Binder substitutions against an alphaproteobacterial PAS domain-containing protein

The target is a PAS domain-containing protein from Alphaproteobacteria.

Target sequence: MIADCDTNDIQLDTADASRGVFECQLYEYWQGIHPGDGRLPGRQHFDPIDLGTQHVHLLPHLWLVDVERQPLRFRLRLVGGNVHMTSPFARAGHYIDEFIDTAVRTETLHTSFARLVETRQPEFRRGHPRVPSNRRVRELSRLSLPLASDGSRVDMILNITTYAWKSANEVALKEAC

Starting minibinder sequence: MKKELKKINENLVLGMILNEKGEIEKGALYIYNPETKKYKPMPLIPSPDEILEIAEKQKDKMIPVKDEEDIKIEE

Folding the sequences together gives this model.
């Protein structure tokens, strides 16, 4: 579960104000669309237009994948513009494994998604990019939330990704060498 | 390739790029801005499957682009 989604624990940092807050806002939205008693929300309960009227700032960071099984694969259904521009693998209509070296880079993403599908629990990661990303990205955070049209069997994963960028100073020092 | 715009409802326009077989290759979503009276790009890129799902859910208010010359897109 997300340890930092308590609004009392979210500390706004002007340099990283979007981090943690965006994830918690999506998490709270996802909690609010649950149909009841242990059942997960499904795609029919998630409306990105409705989310955008409450939290338009989340939309560029969202991405939604379909879950296919036998074999387990994840296909991009809806991709926020910032994710599309920053993460070359995130191409709507395409499988994640088409663009990422699965032997090295996507193992943590695929493994995290597989665990989410099995456990029906959110997944969260913050750290250095382990998927192809713009070289100016210092760190990314990803919150992944299960969706199940029947309330139980995960058939989509709702994601939000935020980025911490290298400063102009960090970039300039690298180029001077 | 063909470009099509379909007005889903007063607030939503769906953009599509079709291949020679009439299949959707790319899509875009546009939401109405009442202050400018134009449609602005939503910062979301749908797959072909998502485009079809949106169109199905909203089909009772779809208006073909050919019949609506007043779809204005913001820059």
């Amino acid at each position: 579960m997300i340890a930092d989604c308590d609004t009392n624990d979210i500390q706004l940092d002007t340099a990283d104000a979007s981090r943690g807050v965006f994830e918690c806002q999506l998490y709270e939205y996802w909690q609010g669309i649950h149909p009841g008693d242990g059942r997960l929300p499904g795609r029919q309960h998630f409306d990105p237009i409705d989310l955008g009227t409450q939290h338009v700032h989340l939309l560029p960071h969202l991405w939604l994948v379909d879950v296919e099984r036998q074999p387990l694969r994840f296909r991009l259904r809806l991709v926020g513009g910032n994710v599309h521009m920053t993460s070359p693998f995130a191409r709507a209509g395409h499988y994640i494994d088409e663009f990422i070296d699965t032997a090295v880079r996507t193992e943590t993403l695929h493994t995290s998604f597989a665990r989410l599908v099995e456990t029906r629990q959110p997944e969260f990661r913050r750290g250095h990019p382990r998927v192809p990303s713009n070289r100016r990205v210092r760190e990314l955070s990803r919150l992944s939330l299960p969706l199940a049209s029947d309330g139980s069997r995960v058939d989509m994963i709702l994601n939000i990704t935020t980025y911490a960028w290298k400063s102009a100073n960090e970039v300039a020092l690298k180029e001077a060498c | 390739m063909k470009k099509e715009l379909k007005k889903i409802n007063e607030n939503l326009v769906l953009g599509m790029i079709l291949n020679e077989k009439g299949e959707i290759e790319k899509g875009a979503l546009y939401i109405y801005n009442p202050e400018t009276k134009k449609y602005k790009p939503m910062p979301l890129i749908p797959s072909p499957d998502e485009i079809l799902e949106i169109a199905e859910k909203q089909k009772d208010k779809m208006i073909p682009v050919k019949d609506e010359e007043d779809i204005k897109i913001e820059e």

Every structure and binding outcome here is predicted by computation, and none has been measured.

The first design makes the substitutions Pro46Ser/Glu53Phe in the binder. Pro46, in a strand, only grazes target Arg77, Leu78 and Ala92, while Glu53, in a helix, forms a salt bridge with target Arg77. The pair is predicted to bind far worse, and no reliable complex emerges. Losing the charge pair or proline's backbone restraint could be responsible, but the effects cannot be separated. The starting sequence remains the working design.

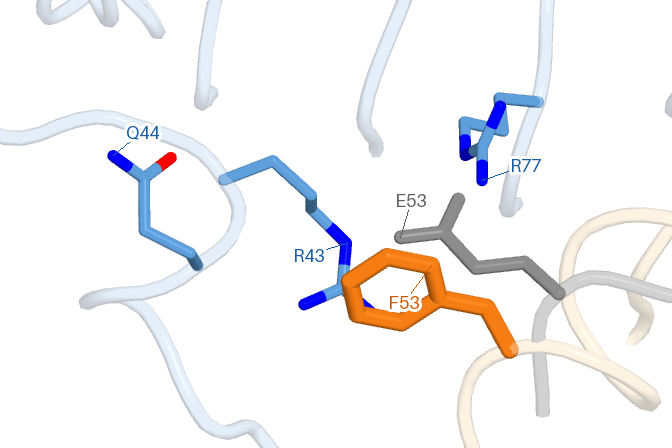
Glu53Phe beside target Arg43, Gln44 and Arg77, with the old side chain in gray, the new one in orange and target residues in blue. Each close-up shows one of several predicted models, with close polar atoms joined by dashes; the text follows the consensus of the predictions, so the two can differ.

Pro43Ser changes a binder loop residue that rests against target Leu59 and Pro60 and shares a backbone hydrogen bond with target Gly81. Computed binding goes down. Serine keeps the hydrogen bond and the Pro60 contact but loses Leu59, suggesting that a small polar side chain covers this nonpolar spot less well than the proline ring. Pro43 stays.

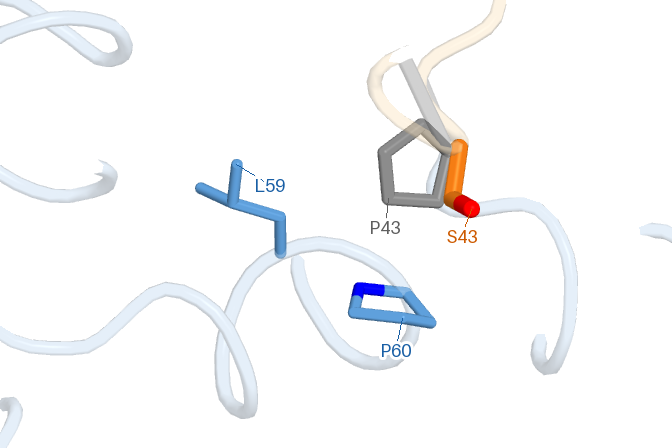
Pro43Ser with target Leu59 and Pro60.

Next comes Ile45Trp/Ser47Asp. In the binder's strand, Ile45 pairs its backbone with target Val79 and leans on target His84. Ser47, in the following loop, hydrogen-bonds to the backbone of target Arg77 through both its backbone and its side chain, and lies against target Arg77 and Ala92. This design is predicted to bind much worse and is dropped. It has no dependable placement on the target. Tryptophan may be too bulky, or aspartate may fail to replace serine's hydroxyl as a hydrogen bond donor.

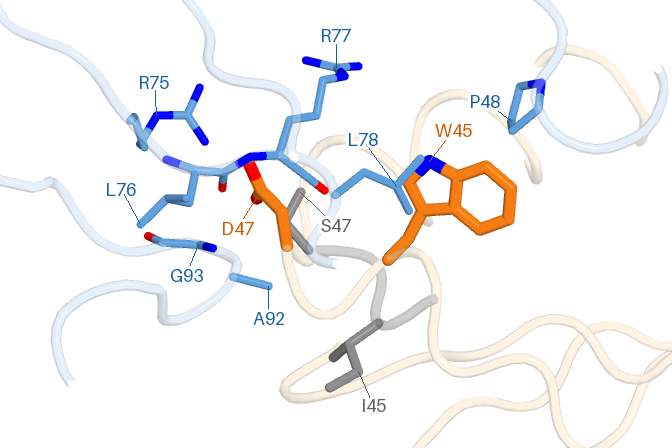
Ile45Trp/Ser47Asp laid onto the earlier design's pose, near target Arg75, Arg77, Leu78 and Ala92.

Ile45Val/Glu53Gln alters the binder residues that touch target His84 and form a salt bridge with target Arg77, respectively. The combination is predicted to be harmful. Valine preserves the backbone bond to target Val79 but no longer reaches His84, and glutamine makes a hydrogen bond to Arg77 in place of the salt bridge. Both substitutions are conservative, yet either could account for the decline, and neither is kept.

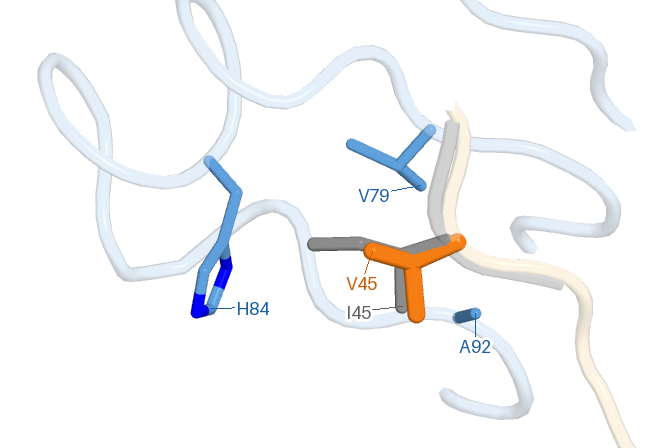
Ile45Val with target Val79, His84 and Ala92.

Leu44Gln/Glu50Asp replaces a strand leucine that sits against target Leu59 and Leu78, and a helix glutamate that forms salt bridges with target Arg43 and Arg77. Computed binding goes down sharply, leaving no trustworthy interface to inspect. Glutamine brings a polar amide to a greasy surface, and aspartate keeps the charge but shortens its reach, so either might be at fault. The working design is unchanged.

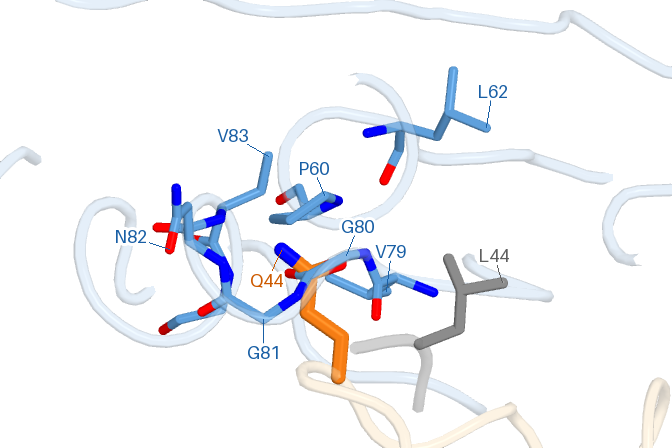
Leu44Gln superimposed on the earlier design's pose, near target Pro60, Leu62, Val79 and Gly80.

Leu44Gly/Glu50Met varies the same binder positions, the leucine beside target Leu59 and Leu78 and the glutamate between the target arginines. The result is predicted to bind far worse and is discarded. Its bound arrangement is uncertain. Glycine removes a hydrophobic side chain and may loosen the strand, while methionine removes a charge, and this design cannot apportion the damage.

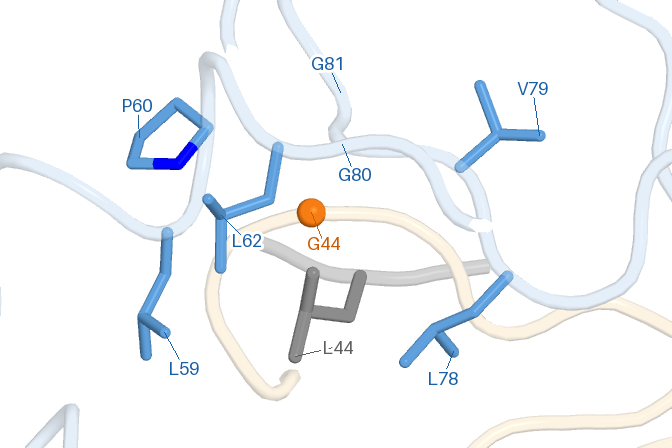
Leu44Gly placed on the earlier design's pose, with target Leu59, Leu62 and Leu78.

Met42Trp acts on a binder loop residue whose only partner is target Ile49. It is predicted to bind better. Tryptophan retains Ile49 and also reaches target Pro48 and Leu59, while binder Glu50 gains contact with target Leu78. The broad indole ring probably covers more of this hydrophobic patch than a slender methionine can. The Trp42 variant becomes the working design.

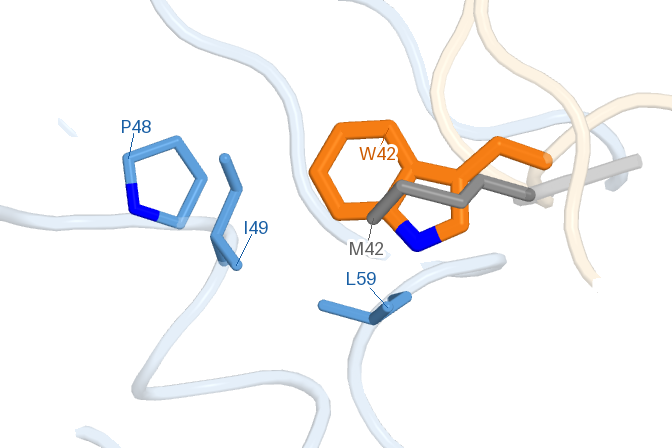
Met42Trp with target Pro48, Ile49 and Leu59.

Glu50Tyr replaces the helix glutamate, which now touches target Arg77 and Leu78 as well as forming its salt bridges with target Arg43 and Arg77. Computed binding goes up. Tyrosine gives up the salt bridges but lies against target Pro48, Arg77 and Leu78. Charge pairs must compete with water, so a ring that extends the nonpolar contact may be worth more here. Tyr50 joins Trp42 in the working design.

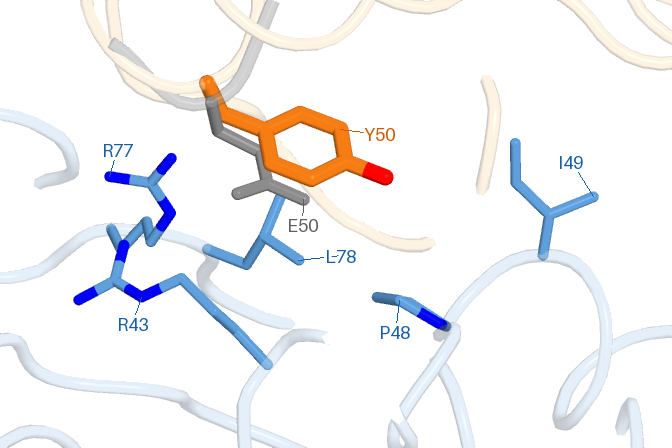
Glu50Tyr among target Arg43, Pro48, Ile49, Arg77 and Leu78.

Pro48Ile/Lys57Ile changes two residues in the binder's helix, neither of which has a lasting contact with the target in the working design. Together they are predicted to be helpful. Neither isoleucine settles against the target, but binder Glu53 gains a salt bridge with target Arg43, and binder Asp49 comes near the like-charged target Asp66. These mixed changes do not clearly explain the gain, though a small adjustment of the helix is possible. Both substitutions are carried forward, with no way to credit one alone.

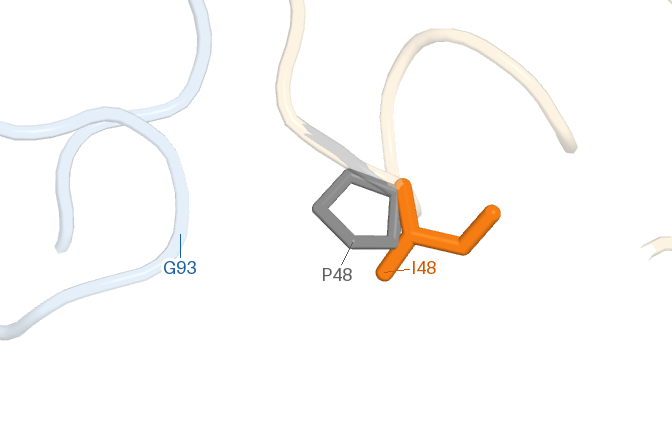
The binder's Pro48Ile with target Gly93.

Ser47His exchanges the loop serine that bonds to the backbone of target Arg77 and touches target Ala92. The design is predicted to bind worse. Histidine keeps the bond between backbones and the existing packing, and even adds target Gly93, but the side-chain hydrogen bond disappears. Extra contact apparently does not make up for a well-placed hydroxyl, and Ser47 is retained.

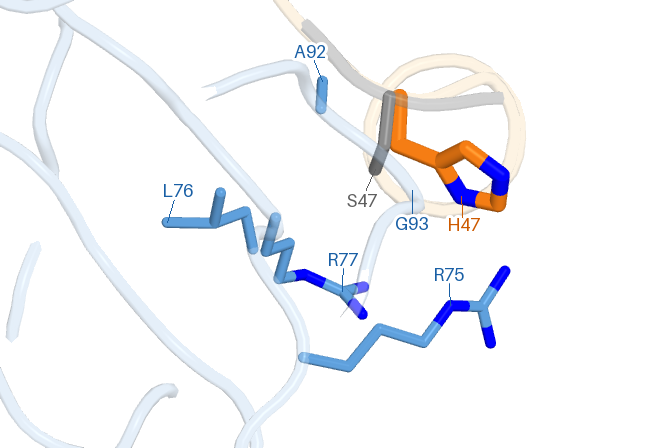
Ser47His with target Arg77, Ala92 and Gly93.

In Leu44Phe/Glu53Asn, the outgoing leucine now nestles among target Leu59, Leu62 and Leu78, and the outgoing glutamate pairs with target Arg43 and Arg77. Computed binding goes down steeply, and the model finds no convincing complex. A rigid phenyl ring might fit poorly among the leucines, and a short, neutral asparagine cannot form salt bridges. Either could matter, and both are set aside.

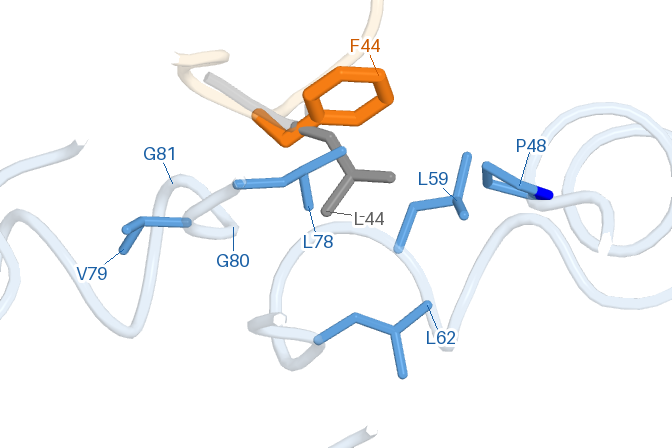
Leu44Phe with target Pro48, Leu59, Leu62 and Leu78.

Leu44Arg/Ile45Leu changes neighbors in the binder's strand, the first facing those target leucines and the second touching target His84 while pairing with the backbone of target Val79. The pair is predicted to be very harmful and is not adopted. No new contacts can be assigned with confidence. Placing a charge among leucines is a plausible cause, although losing isoleucine's strand-favoring branched shape could contribute.

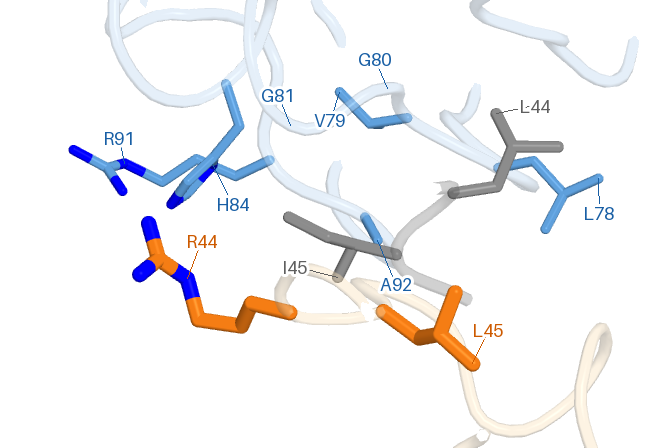
Leu44Arg/Ile45Leu overlaid on the earlier design's pose, with target Leu78, Val79, His84 and Ala92.

Pro43Tyr substitutes the loop proline that meets target Leu59 and Pro60 and bonds to the backbone of target Gly81. It is predicted to bind much worse, with no well-defined position on the target. Since the small serine also lowers computed binding, bulk is unlikely to be the whole story. Proline probably supplies both a compact nonpolar surface and a useful backbone shape, and it stays in the working design.

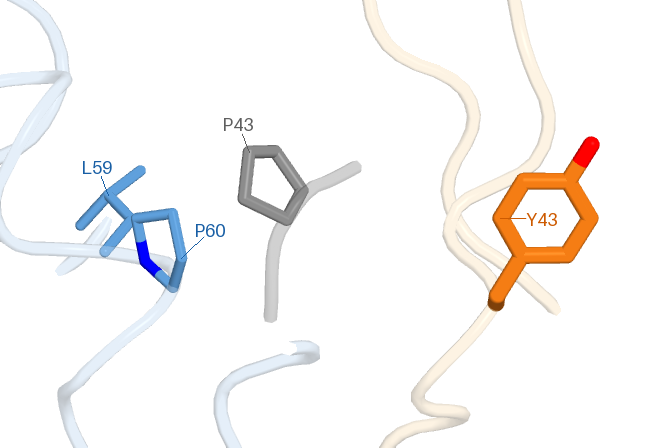
Pro43Tyr laid onto the earlier design's pose beside target Leu59 and Pro60.

Leu44Met changes only the strand residue that contacts target Leu59, Leu62 and Leu78. The substitution is predicted to be harmless, leaving computed binding about the same. Methionine keeps those partners and adds target Pro48, Val79 and Gly80. Elsewhere, binder Trp42 reaches target Leu78, binder Ile54 meets target Ile49, and binder Tyr50 trades its contact with target Pro48 for a hydrogen bond to target Asp47. A flexible hydrophobic chain seems to fit, but the added contacts bring no clear predicted benefit, so Leu44 remains.

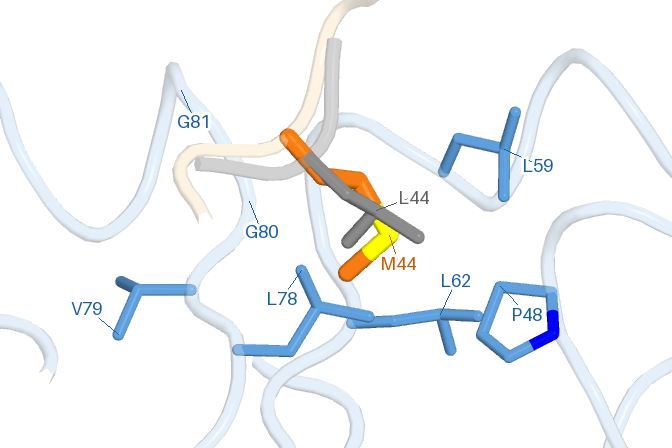
Leu44Met among target Pro48, Leu59, Leu62, Leu78, Val79 and Gly80.

Leu44Gly, this time on its own, replaces the same side chain amid the target leucines. Computed binding goes down a long way, and no credible bound structure results. Glycine at this position is therefore enough to cause a large predicted loss, probably because it leaves the hydrophobic site unfilled and makes the strand more flexible. The leucine is kept.

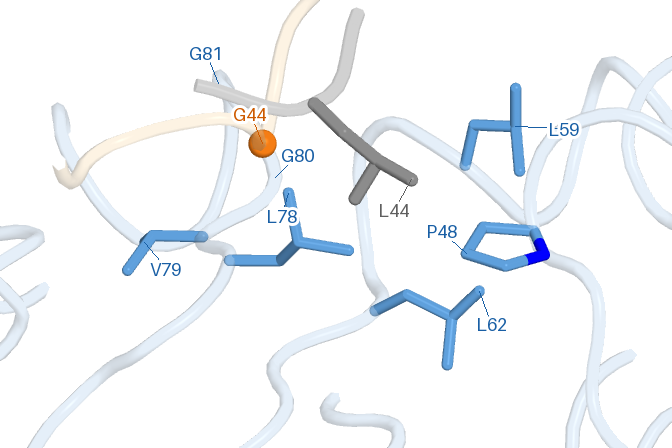
Leu44Gly set on the earlier design's pose, with target Pro48, Leu59, Leu62 and Leu78.

Pro46Leu swaps the strand proline that lightly brushes target Arg77, Leu78 and Ala92. This design is predicted to bind far worse, and its placement is unresolved. Such faint contacts do not explain the loss. Proline may hold the backbone in shape between the hydrogen-bonding binder residues Ile45 and Ser47, an idea that also fits the earlier design containing Pro46Ser. The working design keeps Pro46.

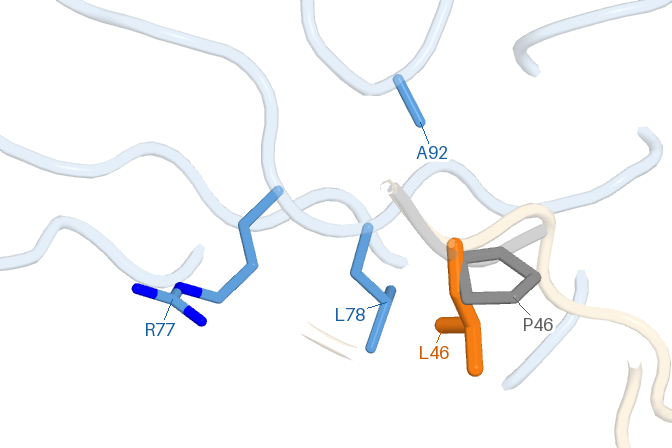
Pro46Leu with target Arg77, Leu78 and Ala92.

Ser47Gly removes the side chain that bonds to the backbone of target Arg77 and rests on target Arg77 and Ala92. It is predicted to be harmful and is not kept. Only the bond between backbones survives. Histidine adds packing here and glycine loses it, yet both lower computed binding, which points to the missing hydroxyl bond as the likely common cause.

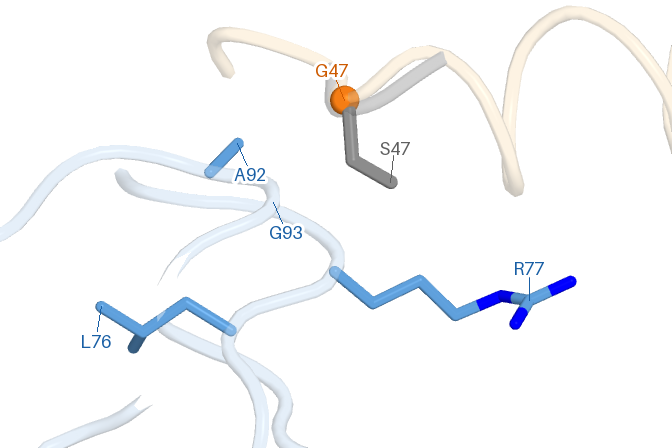
Ser47Gly with target Leu76, Arg77, Ala92 and Gly93.

Trp42Met restores the starting residue where tryptophan spans target Pro48, Ile49 and Leu59. Computed binding goes down greatly. Methionine touches only Ile49, and binder Leu44 loses its contact with target Leu62. The ring thus appears both to cover its own patch and to help seat the nearby strand. Trp42 stays.

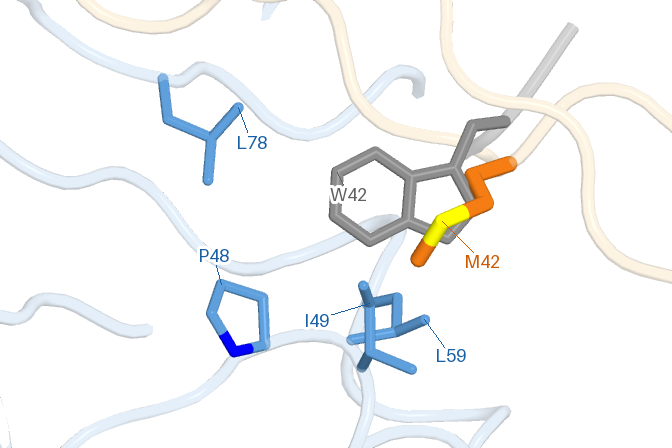
Trp42Met with target Pro48, Ile49, Leu59 and Leu78.

The best design overall carries Met42Trp/Pro48Ile/Glu50Tyr/Lys57Ile. It is predicted to bind far better than the starting binder, and its interface is modelled with confidence.

Final sequence: MKKELKKINENLVLGMILNEKGEIEKGALYIYNPETKKYKPWPLIPSIDYILEIAEIQKDKMIPVKDEEDIKIEE

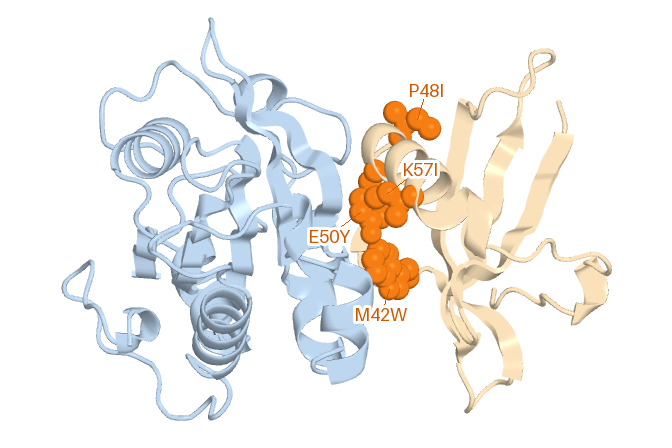
The whole final complex, with the target in pale blue, the binder in pale orange and side chains that differ from the start as orange spheres.

Against this target, the predictions favor a binder whose residues 43, 45 and 47 form backbone hydrogen bonds with target Gly81, Val79 and Arg77, flanked by nonpolar packing. They favor aromatic rings at binder positions 42 and 50, with tryptophan over target Pro48, Ile49 and Leu59 and tyrosine against target Pro48 and Leu78. Binder position 44 suits leucine or methionine among the target leucines, positions 43 and 46 suit proline, and position 47 suits serine with its small hydrogen-bonding side chain.

Support is less direct, coming only from paired substitutions, for binder Ile45 against target His84, binder Glu53 beside target Arg43 and Arg77, and isoleucines at binder positions 48 and 57. Within the binder, the predictions argue against returning Trp42 to methionine, stripping the side chain from Leu44, replacing Pro43 or Pro46, or losing the Ser47 hydroxyl. Polar, charged and aromatic residues at position 44 also look risky, although each appears only alongside another substitution.